User: The target is a FeoA-like domain protein from an unclassified Sulfurovum, associated with ferrous iron transport: MSIVDMNIGEKAKVVDIHAQKDLKLRLQSLGLTRGADIEVRGFAIGKQNVELLVDDTLVGLRQTEMKLIEVQKVER

The starting antibody Fv is: VH: QVQLQESGAEVMKPGASVKISCKATGYTFTDYYMEWMKQRPGGGLEYIGEIYLSSGDTYYNEKFKGKATFTADTSSNTAYMQLSSLTSEDSAVYYCARLSGGMNYWGQGTTLTVSS VL: DIELTQSPATLSVTPGDSVSLSCRASQSVFNDLHWYQQKSHEPPRLLIKYANELESGIPSRFSGSGSGTDFTLSINSVETEDFGMYFCGQSLNIPRTFGGGTKLEIK

Co-folded model of the target and the binder:
């Protein structure tokens, strides 16, 4: 699934980023590397933006970026 | 238990269109991306593109824009690739696959032969 | 696009030999490089993911090394079942790309 399909409070691990190299490296520099733990802290109206907890750092992403980031939800 | 079952081999004439199917079992179909690959005889693999099955969002390799079109039927857990305006250059084996994050699920391949 | 160049195109060896297959990327793919084996009329089979991670169920005689632009697949003591095609593939950049392959054949 991608981040855009998550609900507030859900946790996941990053699987992959479906982007060209430059954008993928930029997103990875925010901590969004394979296996990284993330939690959705909130969405703007219409999921135009997300606030993610990436490890211990809050990161804001746009919907176009959310759709590129493949994750696997953590069940419990 | 993840399985990707593709449709059978096709023999087509130049100028025709063909639709290759890929039925997925053993996982939640809409949770994943589906990738499509082309392999010509004696050749390496070419990535055609992918579809995110939850949203229907697609990415096409520039080489295949206008050639390939991805669709899906979530009620039957089946992804489709249509190839249009066939030429002999389209003769190849076509794979559907789930490869993201180091996954390794491949369909068995669909052989397409385009002959005049 | 990131081009992958494999060498040699063909390796002819006797069972029991140890071999190394090369894959070079046109720009850095970091560790996002994977190795596949392919037998005639079969889909590819993943051997090594992320440069050096052995896939579950793959014999330990297979190993991967390298990072950035230069990668190596090593097979210690080739067995008869190892003959076939070997491809590298990168997943750093979309579109995903593959090398042209190395054929491992019996001498």
């Amino acid at each position: 699934m991608s981040i855009v399909d998550m609900n507030i409070g859900e946790k996941a691990k990053v699987v992959d980023i479906h982007a060209q190299k430059d954008l993928k490296l930029r997103l990875q520099s925010l901590g969004l590397t394979r296996g990284a733990d993330i939690e959705v802290r909130g969405f703007a109206i219409g999921k135009q933006n997300v606030e993610l907890l990436v490890d211990d750092t809050l990161v804001g992403l746009r919907q176009t970026e959310m759709k590129l980031i493949e994750v696997q939800k953590v069940e419990r | 238990q993840v399985q990707l079952q593709e449709s059978g081999a096709e023999v087509m004439k130049p100028g025709a269109s063909v639709k290759i199917s890929c039925k997925a079992t053993g996982y939640t179909f809409t949770d994943y991306y589906m990738e499509w690959m082309k392999q010509r005889p004696g050749g390496g693999l070419e990535y055609i593109g992918e579809i995110y099955l939850s949203s229907g969002d697609t990415y096409y390799n520039e080489k295949f824009k206008g050639k390939a079109t991805f669709t899906a039927d979530t009620s039957s857990n089946t992804a489709y690739m249509q190839l249009s305006s066939l030429t002999s250059e389209d003769s190849a084996v076509y794979y559907c696959a789930r490869l993201s994050g180091g996954m390794n699920y491949w369909g068995q391949g669909t052989t397409l032969t385009v002959s005049s | 696009d990131i081009e992958l160049t494999q060498s040699p195109a063909t390796l002819s060896v006797t069972p029991g030999d140890s071999v190394s297959l090369s894959c070079r990327a046109s720009q850095s793919v970091f560790n996002d490089l994977h190795w596949y084996q392919q037998k005639s009329h079969e889909p590819p089979r993943l051997l090594i993911k992320y440069a050096n991670e052995l896939e579950s169920g793959i014999p330990s005689r297979f190993s991967g090394s390298g990072s950035g632009t230069d990668f190596t697949l090593s097979i210690n003591s080739v067995e008869t079942e190892d003959f076939g095609m070997y491809f590298c593939g990168q997943s750093l950049n979309i579109p995903r790309t593959f090398g042209g392959g190395t054929k491992l054949e019996i001498k």

Where do they meet?

Model: All structures and binding effects here are computed estimates, not measurements. Numbering is sequential along each chain; HC and LC mark antibody residues, and unprefixed residues are the target's. The HC loops cover M1, S2, D5, H18, K67 and E70, while the LC loops meet A19 to K21, K24, L25 and R34. Each mutant is compared with the template, the best design so far.

User: Does HC Y52W with LC N93L/I94L cost us binding?

Model: Yes, the predicted loss is large. HC Y52 hydrogen-bonds to D5 and the S2 backbone, LC N93 to the K21 backbone, and LC I94 lies along H18 to Q20. The mutant cannot be placed reliably. Losing the polar tyrosine and asparagine tips may contribute.

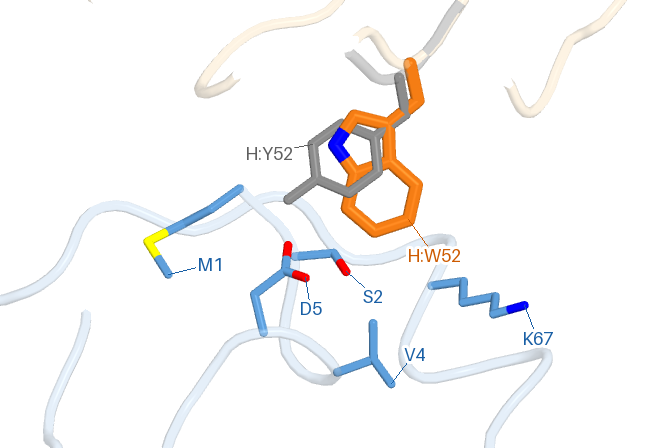
HC Y52W near M1, S2, D5 and K67, with the old side chain gray, the new one orange and target residues blue. These views use one predicted model apiece and draw its polar contacts as dashes; only those that persist from model to model count as bonds in the text.

User: Is HC D57I with LC Y50T an improvement?

Model: No, a big predicted step backward, with no dependable binding mode. HC D57 only grazes K67, while LC Y50 rests against R34. Threonine may be too short to replace that ring.

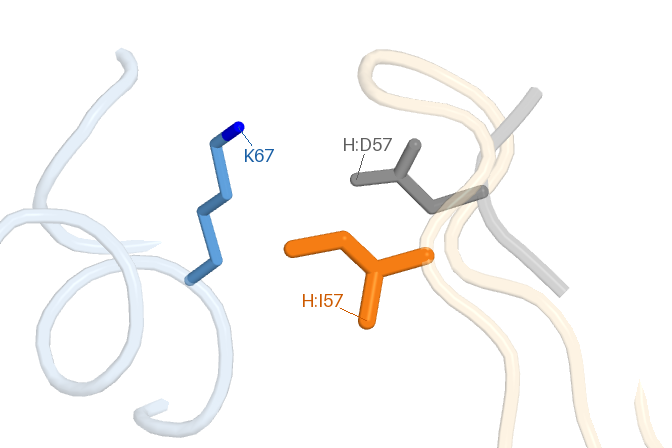
HC D57I beside K67.

User: How is binding affected by HC D31T with LC Y50I/I94L?

Model: Very negatively, in the prediction, and the new contacts are uncertain. HC D31 and LC I94 bond backbone to backbone with M1 and A19, which their replacements could also do. Altered side-chain shape or the missing LC Y50 ring may matter instead.

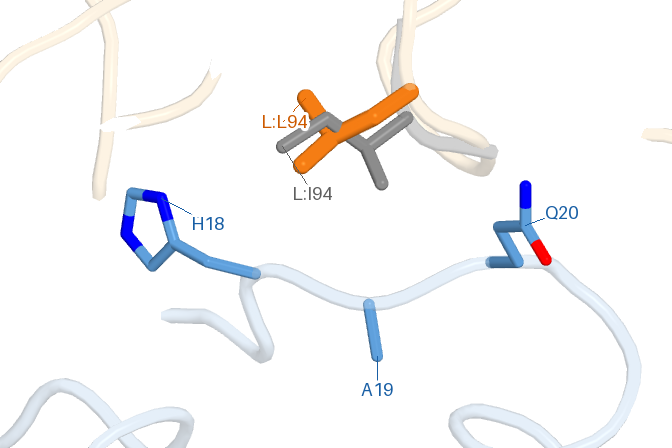
LC I94L laid onto the template's pose, near H18, A19 and Q20.

User: Does LC S91N cost anything?

Model: No, predicted binding holds. The backbone bond to K24 survives, and asparagine adds a hydrogen bond to D16 while HC G101 loses its own. That looks like an even trade, and the template stays.

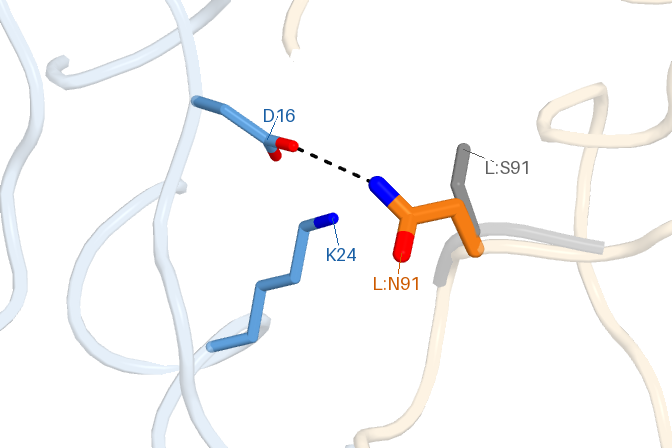
LC S91N with D16 and K24.

User: Does HC S100L improve on the template?

Model: No, it is predicted to be far worse, with no trustworthy pose. Serine hydrogen-bonds to E70. Leucine cannot, and probably forces greasy bulk against the carboxylate.

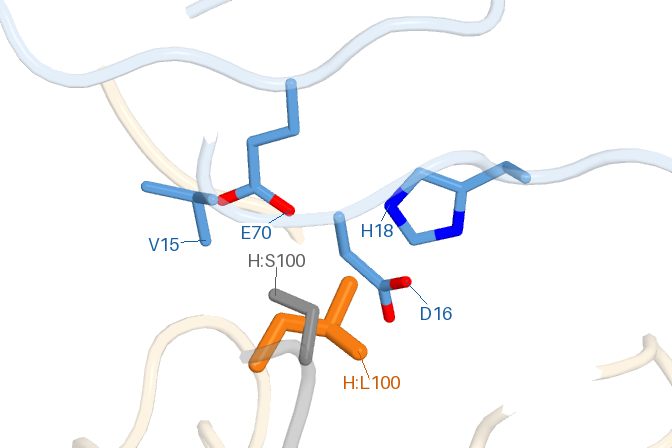
HC S100L among V15, D16, H18 and E70.

User: What does LC D32W/E53D/N93V do to binding?

Model: It sharply weakens predicted binding and leaves the pose unresolved. Tryptophan cannot keep LC D32's salt bridge to K24, aspartate shortens LC E53's reach toward R34, and valine lacks LC N93's amide for the K21 backbone. Any of these could be responsible.

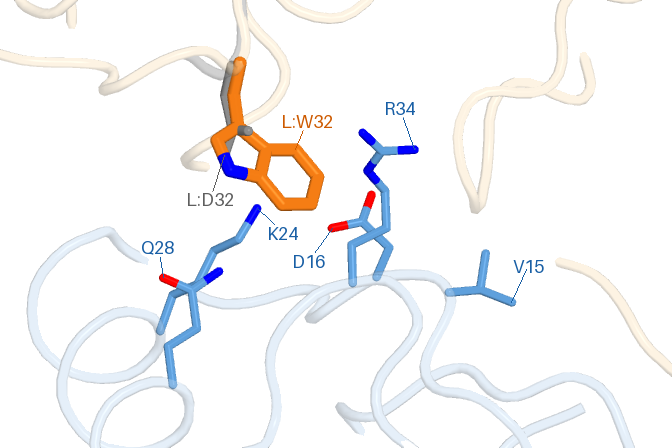
LC D32W laid onto the template's pose, near D16, K24, Q28 and R34.

User: Do we lose binding with LC D32E?

Model: No, it gains predicted binding and becomes the template. The K24 salt bridge remains, perhaps with better geometry from the longer side chain. The contacts alone don't explain the gain: glutamate sits near the like-charged D16, LC K49 approaches R34, and HC G101 loses its bond to D16.

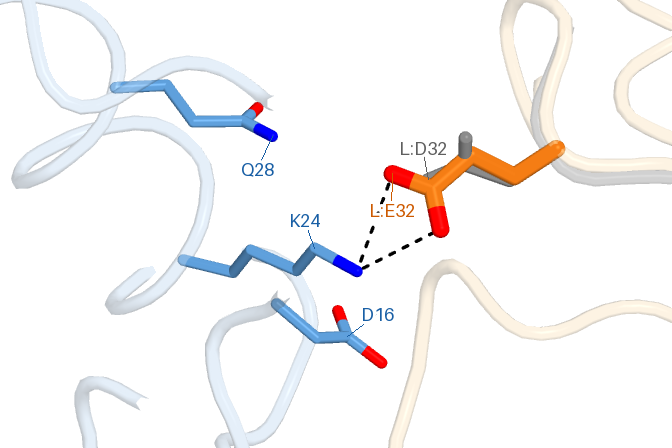
LC D32E with D16, K24 and Q28.

User: Is HC Y33R/Y52R with LC Y50D a step forward?

Model: No, a long step back in the prediction. HC R33 keeps the H18 and K67 contacts and bonds to S2, but leaves E70. HC R52 salt-bridges D5 but gives up M1 and S2. LC D50 and LC E32 pair with R34, replacing LC E53. The new charge pairs apparently cannot make up for the lost aromatic packing.

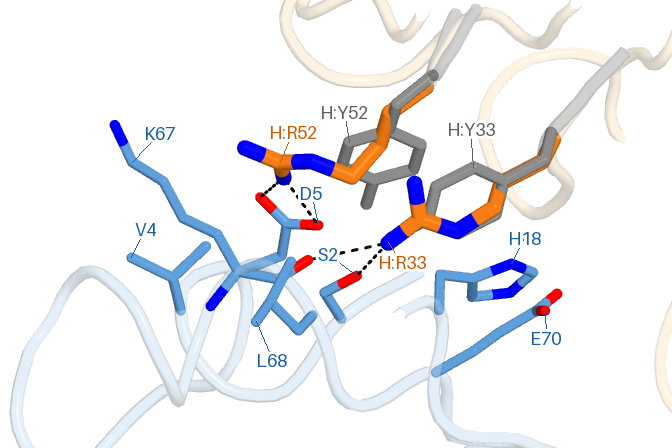
HC Y33R/Y52R near S2, D5, H18, K67 and E70.

User: How does binding respond to LC L92F/N93D?

Model: Hardly at all, by prediction, so the template stays. Phenylalanine adds L25 to leucine's contacts with K21 and K24. Aspartate holds K21 but lets go of Q20, and the backbone bonds from LC S28 to K21 and LC I94 to A19 disappear. Gains and losses may cancel.

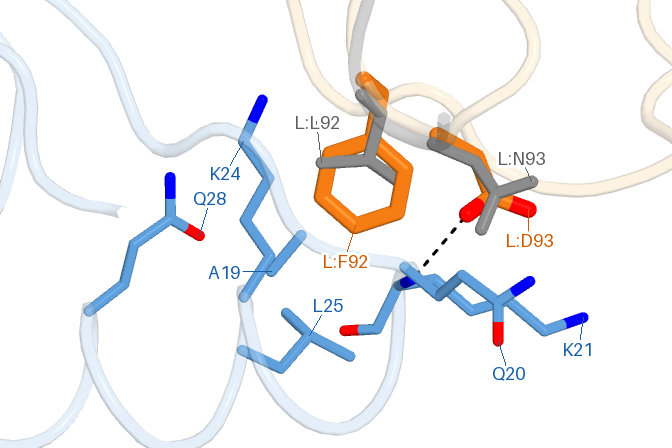
LC L92F/N93D beside Q20, K21, K24 and L25.

User: Is there a cost to HC Y32Q/E50Q with LC S28T?

Model: Yes, a heavy predicted one. HC Q50 keeps the H18 contacts without the charge, HC Q32 loses a faint touch on E70, and LC T28 loses the backbone bond to K21. LC L92 also stops leaning on K24. Yet new contacts form, including an HC R98 salt bridge to E70, so the size of the drop is unexplained.

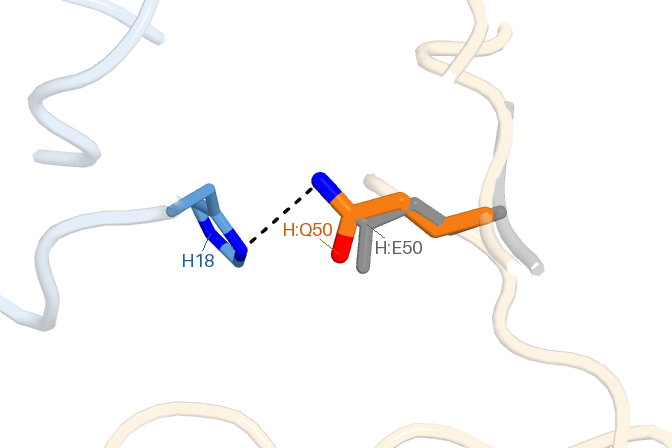
HC E50Q beside H18.

User: Does LC F30Q/N31D beat the template?

Model: Yes, it is a predicted improvement and is carried forward. Glutamine trades phenylalanine's packing against L25 for light contact with L25 and Q28. LC N31 has no lasting contact, whereas aspartate salt-bridges R34. HC D57 also pairs with K67, and LC K49 no longer crowds R34. Better charge matching is the likely reason.

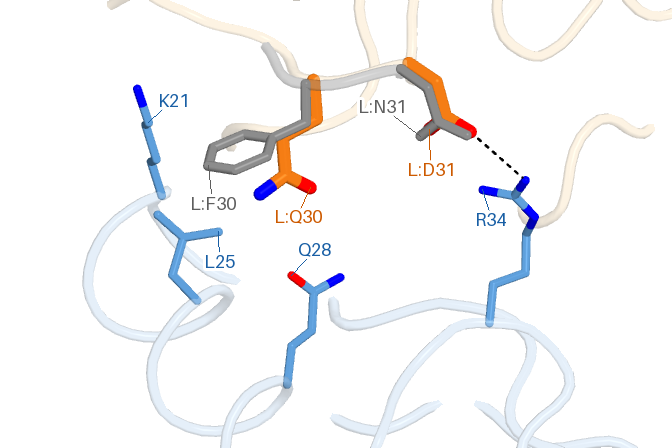
LC F30Q/N31D with K21, L25, Q28 and R34.

User: How is binding affected by HC Y33K with LC Y50F/S91G?

Model: Predicted binding falls steeply, and no clear pose emerges. Lysine removes the ring against H18 and E70, phenylalanine drops a hydroxyl near R34, and glycine may loosen the backbone that bonds to K24. Their effects cannot be separated.

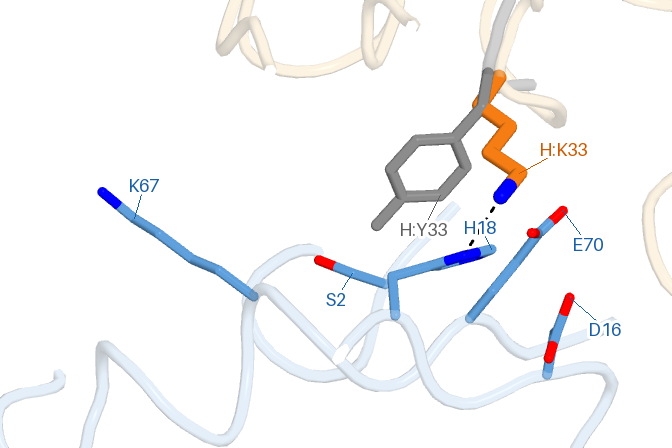
HC Y33K near D16, H18, K67 and E70.

User: Does HC Y33N/S100G with LC E32D sacrifice binding?

Model: Yes, a great deal in the prediction, with no settled pose. It removes the ring against H18 and the hydroxyl that bonds to E70, and restores the less favored aspartate at K24.

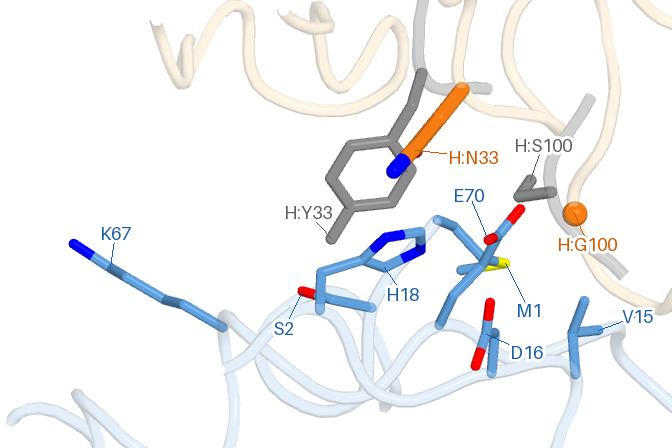
HC Y33N/S100G near D16, H18, K67 and E70.

User: Is HC Y33F/M103E with LC L92F any better?

Model: Yes, it is predicted to be better and becomes the template. HC F33 still lies against H18 and E70, without tyrosine's bond to the K67 backbone. LC F92 adds L25, and LC Q30 now hydrogen-bonds to Q28, though LC S28 releases K21. HC 103 has no consistent target contact before or after. Broader packing may help, but no single change can be credited.

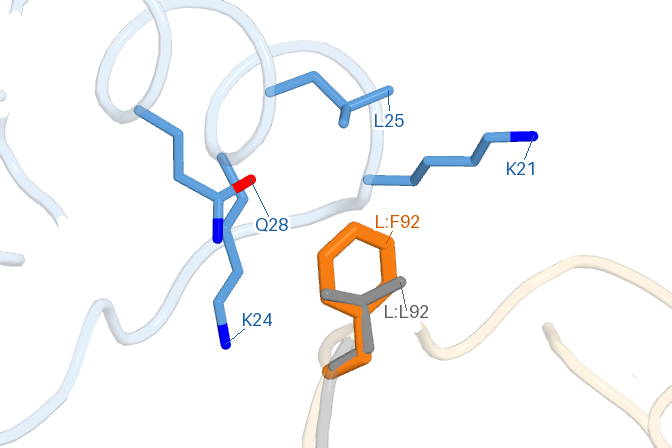
LC L92F against K21, K24, L25 and Q28.

User: What happens to binding with HC F33Q and LC F92Y?

Model: It is predicted to suffer badly, and the pose becomes unreliable. Glutamine removes the ring at H18 and E70, as in the other weak mutants at HC 33. Tyrosine may also bring an unwelcome hydroxyl toward L25.

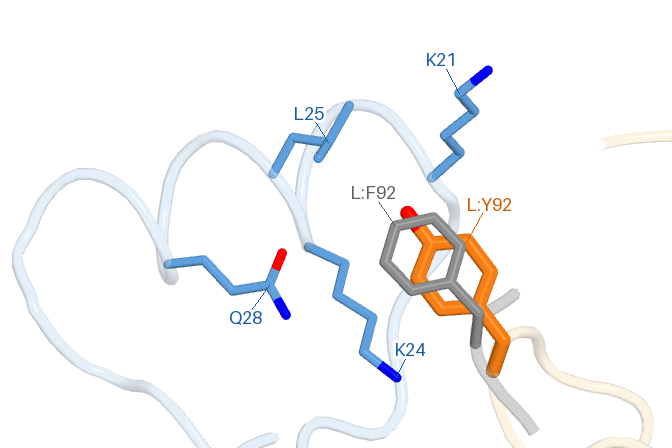
LC F92Y near K21, K24, L25 and Q28.

User: Does HC S55T cost us anything?

Model: No, predicted binding holds, and the template stays. Serine has no stable contact and threonine merely brushes V4 and D5, suggesting a peripheral position.

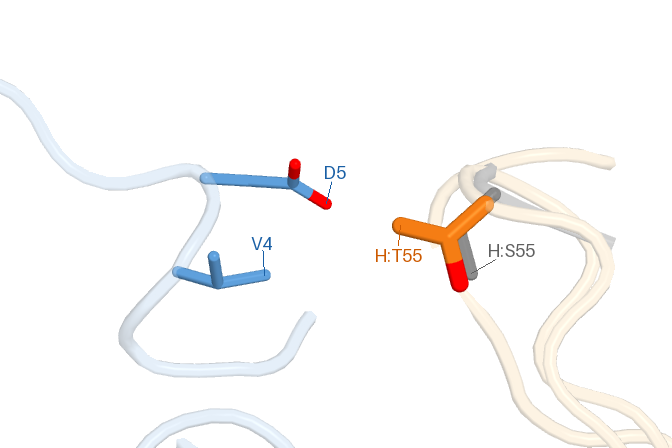
HC S55T beside V4 and D5.

User: Which design is best overall?

Model: The one carrying HC Y33F/M103E and LC F30Q/N31D/D32E/L92F, predicted to bind far better than the start, with a confidently modelled interface: VH: QVQLQESGAEVMKPGASVKISCKATGYTFTDYFMEWMKQRPGGGLEYIGEIYLSSGDTYYNEKFKGKATFTADTSSNTAYMQLSSLTSEDSAVYYCARLSGGENYWGQGTTLTVSS VL: DIELTQSPATLSVTPGDSVSLSCRASQSVQDELHWYQQKSHEPPRLLIKYANELESGIPSRFSGSGSGTDFTLSINSVETEDFGMYFCGQSFNIPRTFGGGTKLEIK

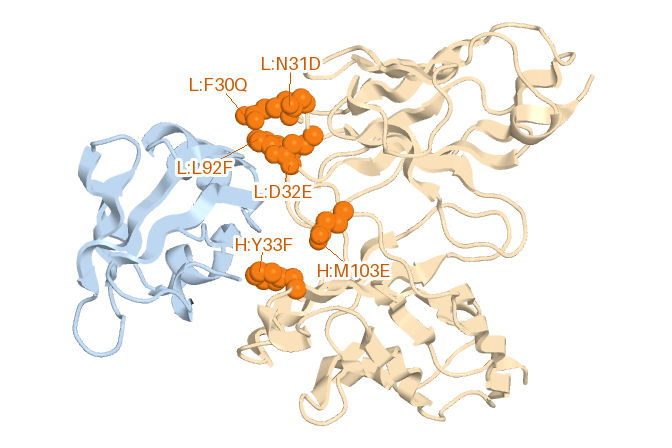
The final complex, with the target pale blue, the antibody pale orange and changed side chains as orange spheres.

User: What does this target want from a binder?

Model: The predictions favor acids facing its basic residues: LC E32 at K24, LC D31 at R34 and HC D57 at K67. They favor aromatic rings at HC 33 against H18 and E70, HC 52 against M1, S2 and D5, LC 50 against R34, and LC 92 against K21, K24 and L25, where phenylalanine fits. Small, polar HC S100 suits E70. The best design also keeps HC E50 on H18, LC Q30 on Q28, and LC N93 and I94 along H18 to K21.

They argue against hydrophobic bulk at HC 100 and against trading rings for charged or polar side chains at HC 33, HC 52 or LC 50. Only LC D32E and HC S100L show a clear effect on their own; the other preferences are inferred from contacts and combined changes.